Interviewer: An asparagine on a helix of our target, a MerR family transcriptional regulator from Corynebacterium durum, takes two hydrogen bonds from one loop of the starting antibody Fv.

The target is: MDNQELLIGQLASATGVSVRSLRHYEKCGLITSTRMSNGYRCFSPTTINTVTRITMLLDAGFSLRAAAIILPCFELDDEGSVRVGMCPDVAREVRASLRDISRQAKKLKARREAIIKLAESGVGESLD

The starting Fv is: VH: QVQLVQSGAEVKKPGSSVKVSCKASGGTLSKYFVSWVRQAPGQGLEYLGEVLLIYDYTNYNKKFKGRVTITADKSTSTAYMELSSLRSEDTAVYYCARDSSPHLPYSTPFAYWGQGTMVTVSS VL: DVVMTQSPLSLPVTLGQPASISCRSSQSLVDQFGNLFLNWFQQRPGQSPRRLIYKGSSRASGVPDRFSGSGSGTDFTLKISRVEAEDVGVYYCMQSMHFPLTFGQGTKLEIK

Predicted structure:
Amino acid sequence: MDNQELLIGQLASATGVSVRSLRHYEKCGLITSTRMSNGYRCFSPTTINTVTRITMLLDAGFSLRAAAIILPCFELDDEGSVRVGMCPDVAREVRASLRDISRQAKKLKARREAIIKLAESGVGESLD
Amino acid sequence: QVQLVQSGAEVKKPGSSVKVSCKASGGTLSKYFVSWVRQAPGQGLEYLGEVLLIYDYTNYNKKFKGRVTITADKSTSTAYMELSSLRSEDTAVYYCARDSSPHLPYSTPFAYWGQGTMVTVSS
Amino acid sequence: DVVMTQSPLSLPVTLGQPASISCRSSQSLVDQFGNLFLNWFQQRPGQSPRRLIYKGSSRASGVPDRFSGSGSGTDFTLKISRVEAEDVGVYYCMQSMHFPLTFGQGTKLEIK
């Protein structure tokens, strides 16, 4: 344990992400471990940075697959705010996600309008 | 802006312990890594360890062989560093420092520094 | 522990002239995504350290543009394009990729 690497439990504590999720991220290739002589997984402390980025992307609604493409393109501005650089692969994933969300929003809007139309035809009142 | 305000200077005898506090004003510590660093007179900077208050995470430089304990009080946004079994070699200015971004820890380390706390260990 | 080696350790410079400080890491400070974990700090006499550069080359807020950082992998450089009297102090590089975080020995910049 030369550079005081993190055990998976310490990584979970530092990120607020369950051990089960961290093992899933490793299985998907998003984080990388090595083995200590006693067989335990260990992680570089910079893995905390990676897991935090994954959490941000999942919270925004991206899949883990999309997150893997976006992770290398994180940028930090002078105020400490985070944004994503729009390289070609990232732009493709963002456009695909937005197209998908827009399609779902159209479906939800249509359902809302159908409910309003059904209710208004019965009593003549406007629903908003 | 964020200011880190540390407790006052201390004079201690060998074998005793010291506990230094670090409180944020104009901001919070809760989602950020807070680290402790020391500087012996005329010497360079030496890293002691870190805490992340929101998750009760700590990690320590093994050089100090368990003599360092870093804790936090979430209700007051205050971090503490305790160094036990003091020796004359522990005479130094002790600093706390906070990262600028909770999203990219280790990429934006030590954006804000406390004013330092002189700890003198003498017989 | 990752060893950070600064050169030179003492740097007398004439006012208005450029200055350059080298920092070498015993291990790579770039991750699998190309992120750099190399930082520069300035400590003026009697003061707390101040962050100048993070991520190898990004200037911290409020740092004059005469300061620039560059480098890759294990070899990094801090440059000051025109040294001013207020630049007197000790400059430290620090790696934030491997635990424990480690500093270089410091480079004392003086006006001659």

Designer: That is target N49, numbering sequentially along each chain. Every structure and binding effect here comes from computation, not measurement.

Interviewer: Is the mutant with VH N59D and VL S96Y a stronger binder than the start?

Designer: No, it is predicted to be weaker. VH N59 grazes target Q4, L6 and Q10, and VL S96 grazes target T46. Added charge or bulk may fit poorly there, but the mutant has no reliable pose.

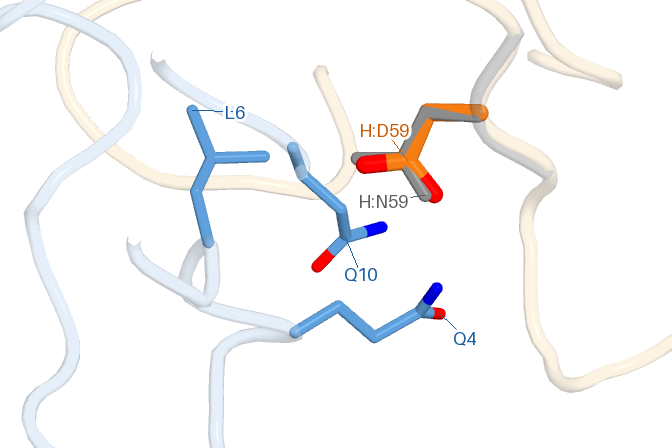
VH N59D overlaid on the parent pose near target Q4, L6 and Q10, with the old side chain gray, the new orange and the target blue. Here and below, any dashes link polar atoms that lie close in one sampled model; the discussion ignores those that don't recur across predictions.

Interviewer: How would binding shift with VH Y55L and VL F99I?

Designer: It would likely weaken sharply. VH Y55 lies against target S13 through G16, and VL F99 against target Q4. Branched side chains may cover these surfaces less well than flat rings, though their placement is uncertain.

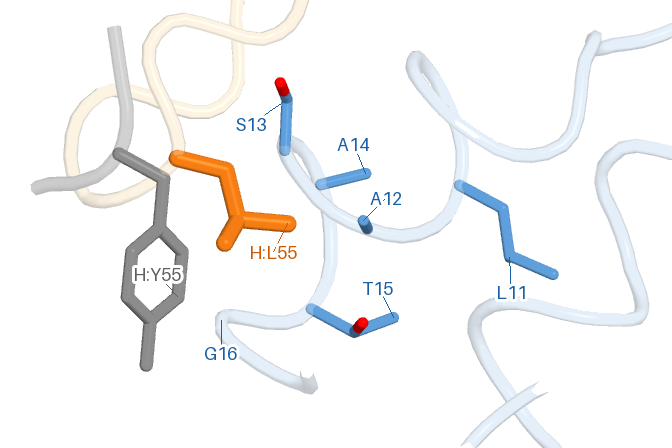
VH Y55L overlaid on the parent pose beside target L11 through G16.

Interviewer: Predict the consequence of VH S101R/L104V with VL P100L.

Designer: Probably much weaker engagement. In CDR-H3, VH S101 hydrogen-bonds to the target G80 backbone and VH L104 rests on target N49, R53 and L76, while VL P100 skims target Q4. Arginine might crowd and valine fall short, but no dependable pose shows this.

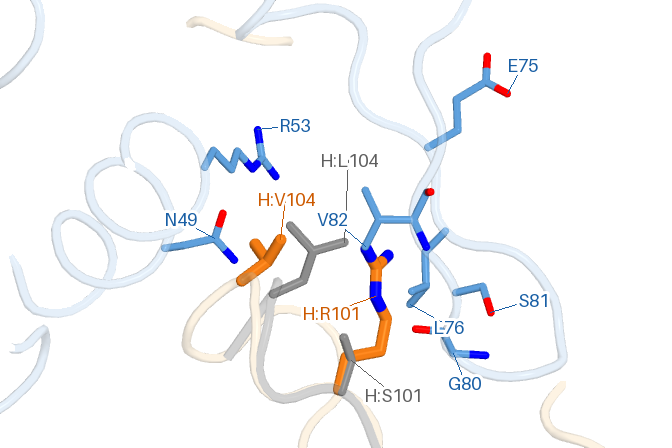
VH S101R/L104V overlaid on the parent pose near target N49, R53, L76 and G80.

Interviewer: What's the verdict on VL R59N/S61K?

Designer: Favourable: predicted binding improves, and this becomes the parent sequence. In CDR-L2, VL S61 only brushes target D78, whereas the longer, positive lysine forms a salt bridge with target E79. That plausibly explains the gain, since VL position 59 has no lasting contact either way.

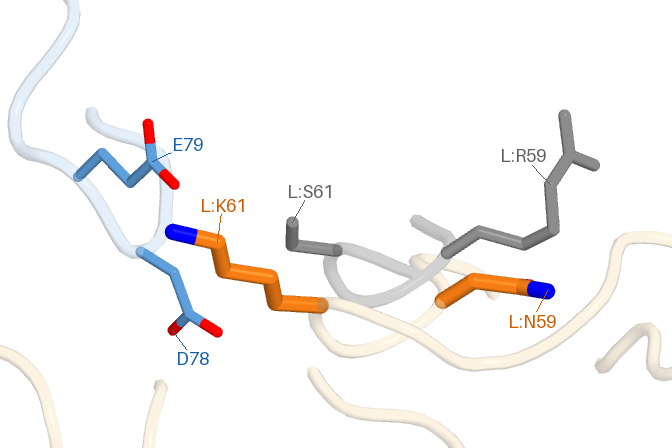
VL R59N/S61K with target D78 and E79.

Interviewer: Does VH Y57E/T108N with VL P100V bind more strongly than that parent sequence?

Designer: No, far more weakly, by prediction. VH Y57 covers target S13 and A14, while VH T108 and VL P100 only graze the target. Trading the ring for a charge is my suspect, but the mutant cannot be placed with confidence.

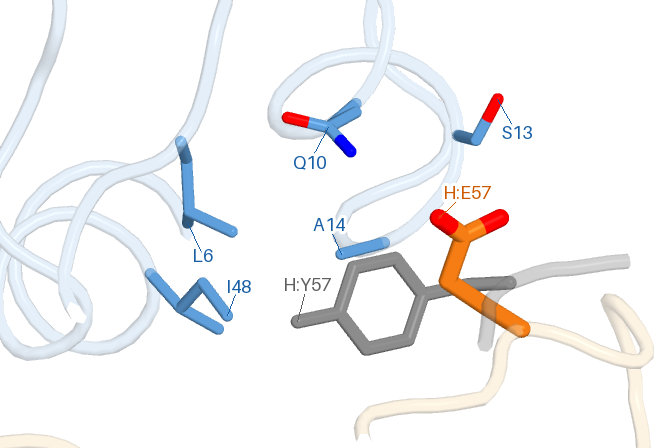
VH Y57E with target Q10, S13 and A14.

Interviewer: How would binding respond to VH L53A/Y55R/D99T?

Designer: It would probably strengthen, and all three carry forward. VH R55 exchanges tyrosine's broad packing for contact with target T15 and a hydrogen bond to its backbone, at a helix end where carbonyls often welcome a positive donor. VH positions 53 and 99 stay out of steady contact but could affect loop shape: the backbone bond to target N49 passes from VH P105 to VH Y106. No single replacement can take the credit.

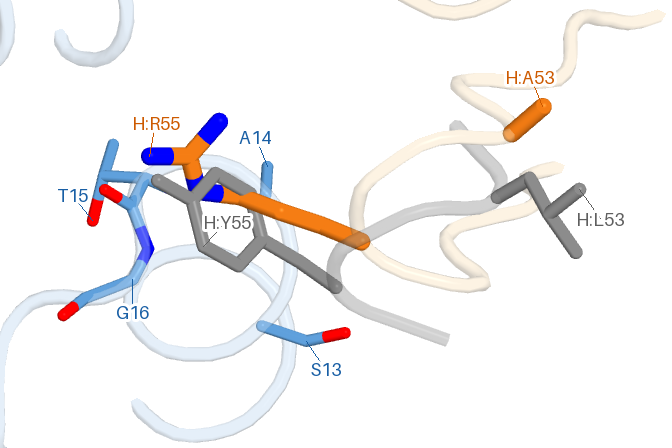
VH L53A/Y55R with target S13 through G16.

Interviewer: What do you predict for VL M97E?

Designer: Probably no change in engagement, so methionine stays. Both residues lean on target T46 and bond to target S44 through their own backbone, which needs no particular side chain.

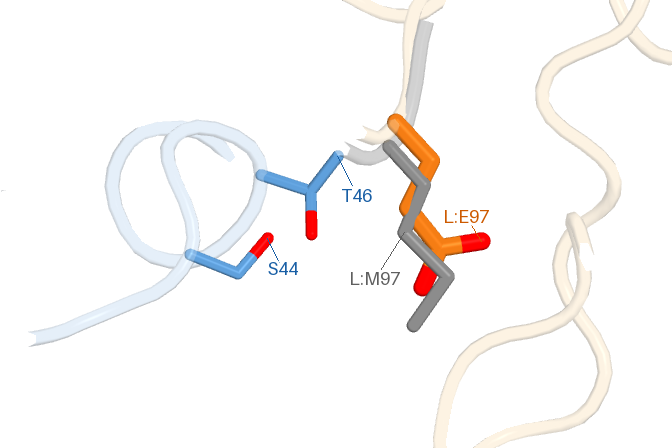
VL M97E with target S44 and T46.

Interviewer: And the verdict on VH H103F with VL M97E/F99Y?

Designer: Neutral, with modelled binding about the same. VH F103 keeps target M56 and V82 and adds T52. VL Y99 adds target P45, while VL E97 bonds to target T46 instead of S44. Extra contacts bring no net benefit, and the parent sequence stands.

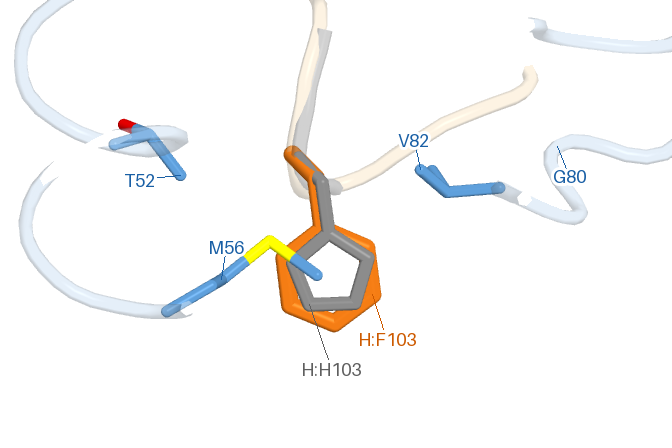
VH H103F with target T52, M56 and V82.

Interviewer: Is the VH Y57R mutant a stronger binder?

Designer: No, it is computed to be far weaker. Arginine keeps target A14 but loses S13. VH R55 also lets go of target T15, and VH F33 of target I48, suggesting that the tyrosine ring helps seat this whole patch.

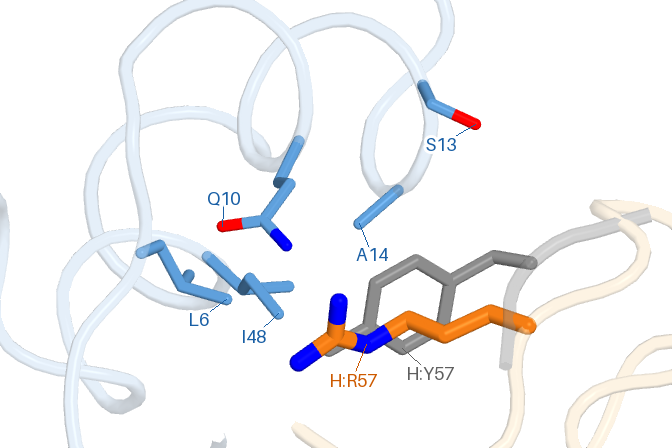
VH Y57R with target S13, A14 and I48.

Interviewer: How would binding shift with VL N59K?

Designer: It would probably not shift, so asparagine remains. Neither residue holds a target contact. Since restoring a positive charge here costs little, the earlier gain more likely comes from VL K61.

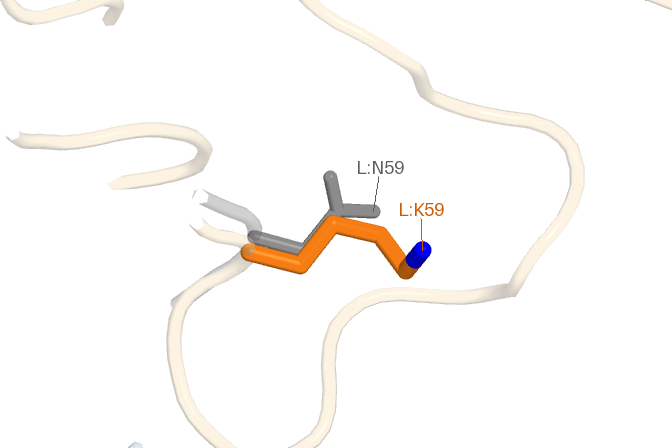
VL N59K, with no target residue close enough to draw.

Interviewer: Predict the effect of VH R55W with VL Q27H/H98N.

Designer: Probably weaker engagement. Tryptophan spreads over target S13, T15 and G16 but lacks arginine's bond to the backbone. VL H27 loses the hydrogen bond to target N3, and VL N98 keeps target N3 but drops E5. Added packing seems not to repay the lost polar contacts.

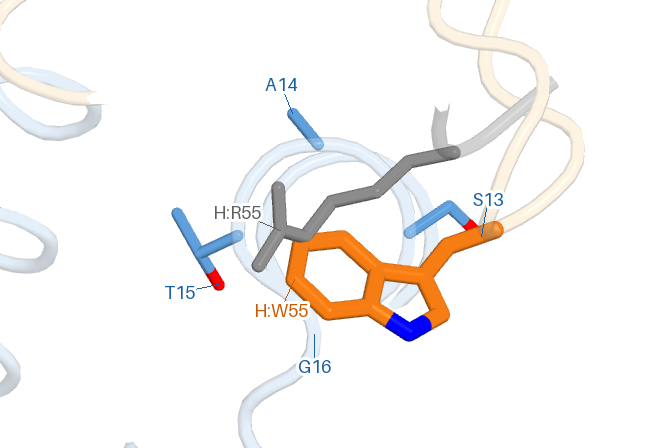
VH R55W with target S13 through G16.

Interviewer: What's the verdict on VL F37V?

Designer: Favourable: expected binding improves, giving a new parent sequence. Both side chains touch target T46 from CDR-L1. Elsewhere, the VL F99 backbone gains a bond to target E5, while VL Q32 loses one to target T32 and VL H98 stops packing against target N3. A smaller residue may let the loops settle, but the contacts don't clearly explain the gain.

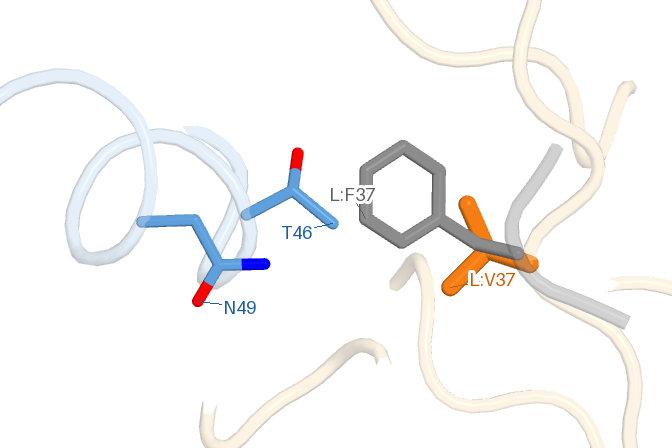
VL F37V with target T46 and N49.

Interviewer: Is VH R55N/H103F with VL K61S stronger than the parent sequence?

Designer: No, the prediction is weaker binding. VH N55 bonds to the backbone of target S13 instead of T15, and VL S61 contacts target D78 but gives up the E79 salt bridge. VH F103 adds target T52 and V82 and also appears in a neutral mutant, so I suspect the loss of the long, positive side chains.

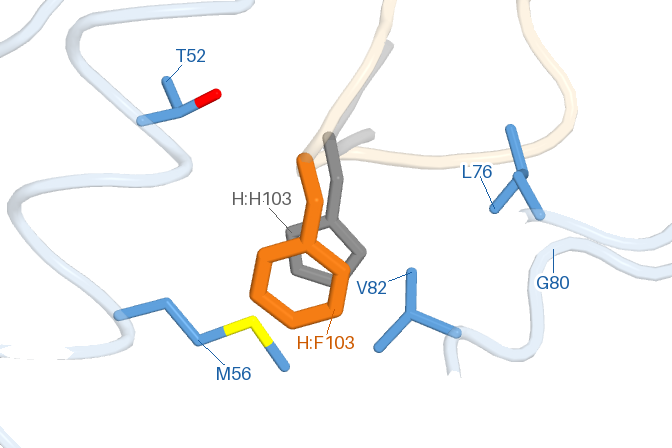
VH H103F with target T52, M56, L76 and V82.

Interviewer: How would binding change if the binder took on VH L52I/Y57N?

Designer: It would likely weaken greatly. Either residue at VH position 52 only skims target A14. VH N57 still touches target S13 and A14, even hydrogen-bonding to S13, but no longer reaches Q10. A small polar group apparently cannot substitute for the ring.

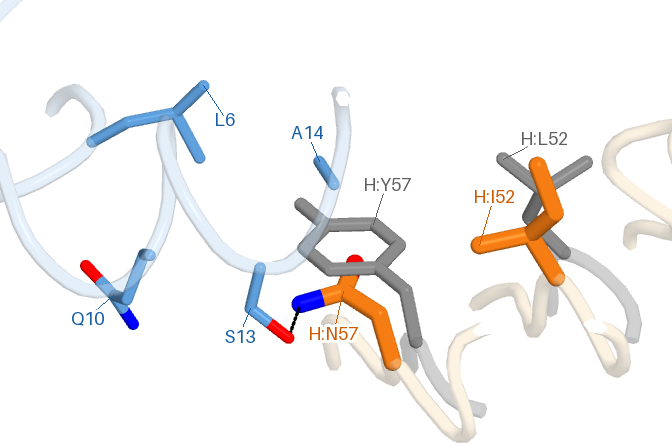
VH L52I/Y57N with target Q10, S13 and A14.

Interviewer: Predict the consequence of VH H103L with VL S96Y/F99K.

Designer: Probably weaker engagement. VH L103 still meets target M56, and VL Y96 only brushes target P45 and T46. VL K99 retains target Q4 and P45 but loses the bond to E5. VH Y106 also leaves target T46, and VH S107 loses its bond to target N49, so the cost may be partly indirect.

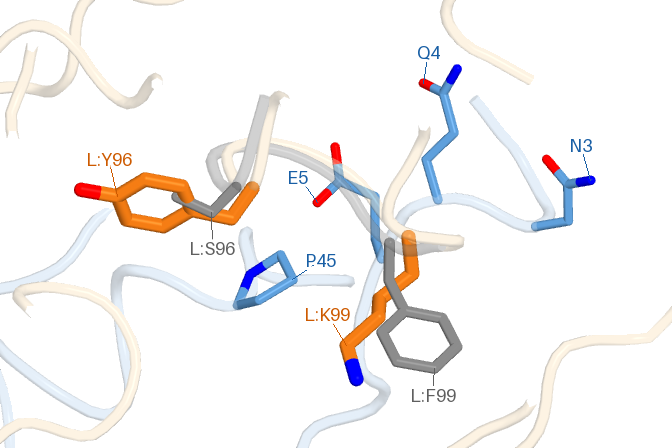
VL S96Y/F99K with target N3, Q4, E5 and P45.

Interviewer: Which design comes out best overall?

Designer: The one carrying VH L53A/Y55R/D99T and VL F37V/R59N/S61K, with a confidently modelled interface and far better predicted binding than the start.

Its sequence is: VH: QVQLVQSGAEVKKPGSSVKVSCKASGGTLSKYFVSWVRQAPGQGLEYLGEVLAIRDYTNYNKKFKGRVTITADKSTSTAYMELSSLRSEDTAVYYCARTSSPHLPYSTPFAYWGQGTMVTVSS VL: DVVMTQSPLSLPVTLGQPASISCRSSQSLVDQFGNLVLNWFQQRPGQSPRRLIYKGSSNAKGVPDRFSGSGSGTDFTLKISRVEAEDVGVYYCMQSMHFPLTFGQGTKLEIK

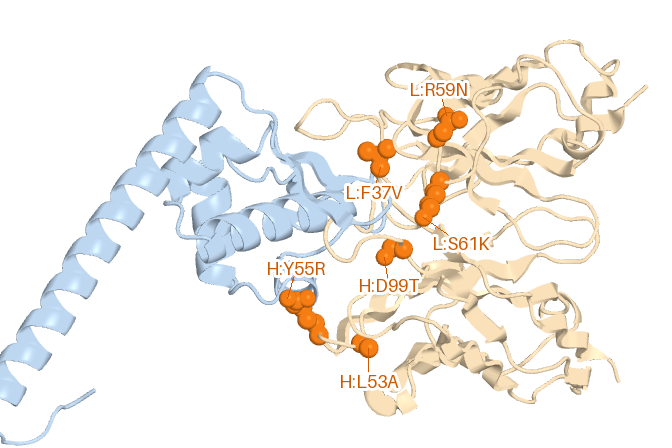
The final complex, with the target pale blue, the binder pale orange and side chains that differ from the start as orange spheres.

Interviewer: So what does this target want from a binder?

Designer: The predictions favour tyrosine at VH 57, against target Q10, S13 and A14, and compact valine over phenylalanine at VL 37, beside target T46. Single replacements support both. Combined replacements point to long, positive side chains at VH 55 and VL 61: arginine for the target T15 backbone and lysine for target E79.

The favoured design also keeps VH L104, Y106 and S107 packed or hydrogen-bonded around target N49, with polar VL Q27 and H98 and aromatic VL F99 along target N3 to E5. The predictions argue against charged or small polar residues at VH 57. More tentatively, they discourage tyrosine at VL 96 and replacing VL P100, which appear only in losing combinations.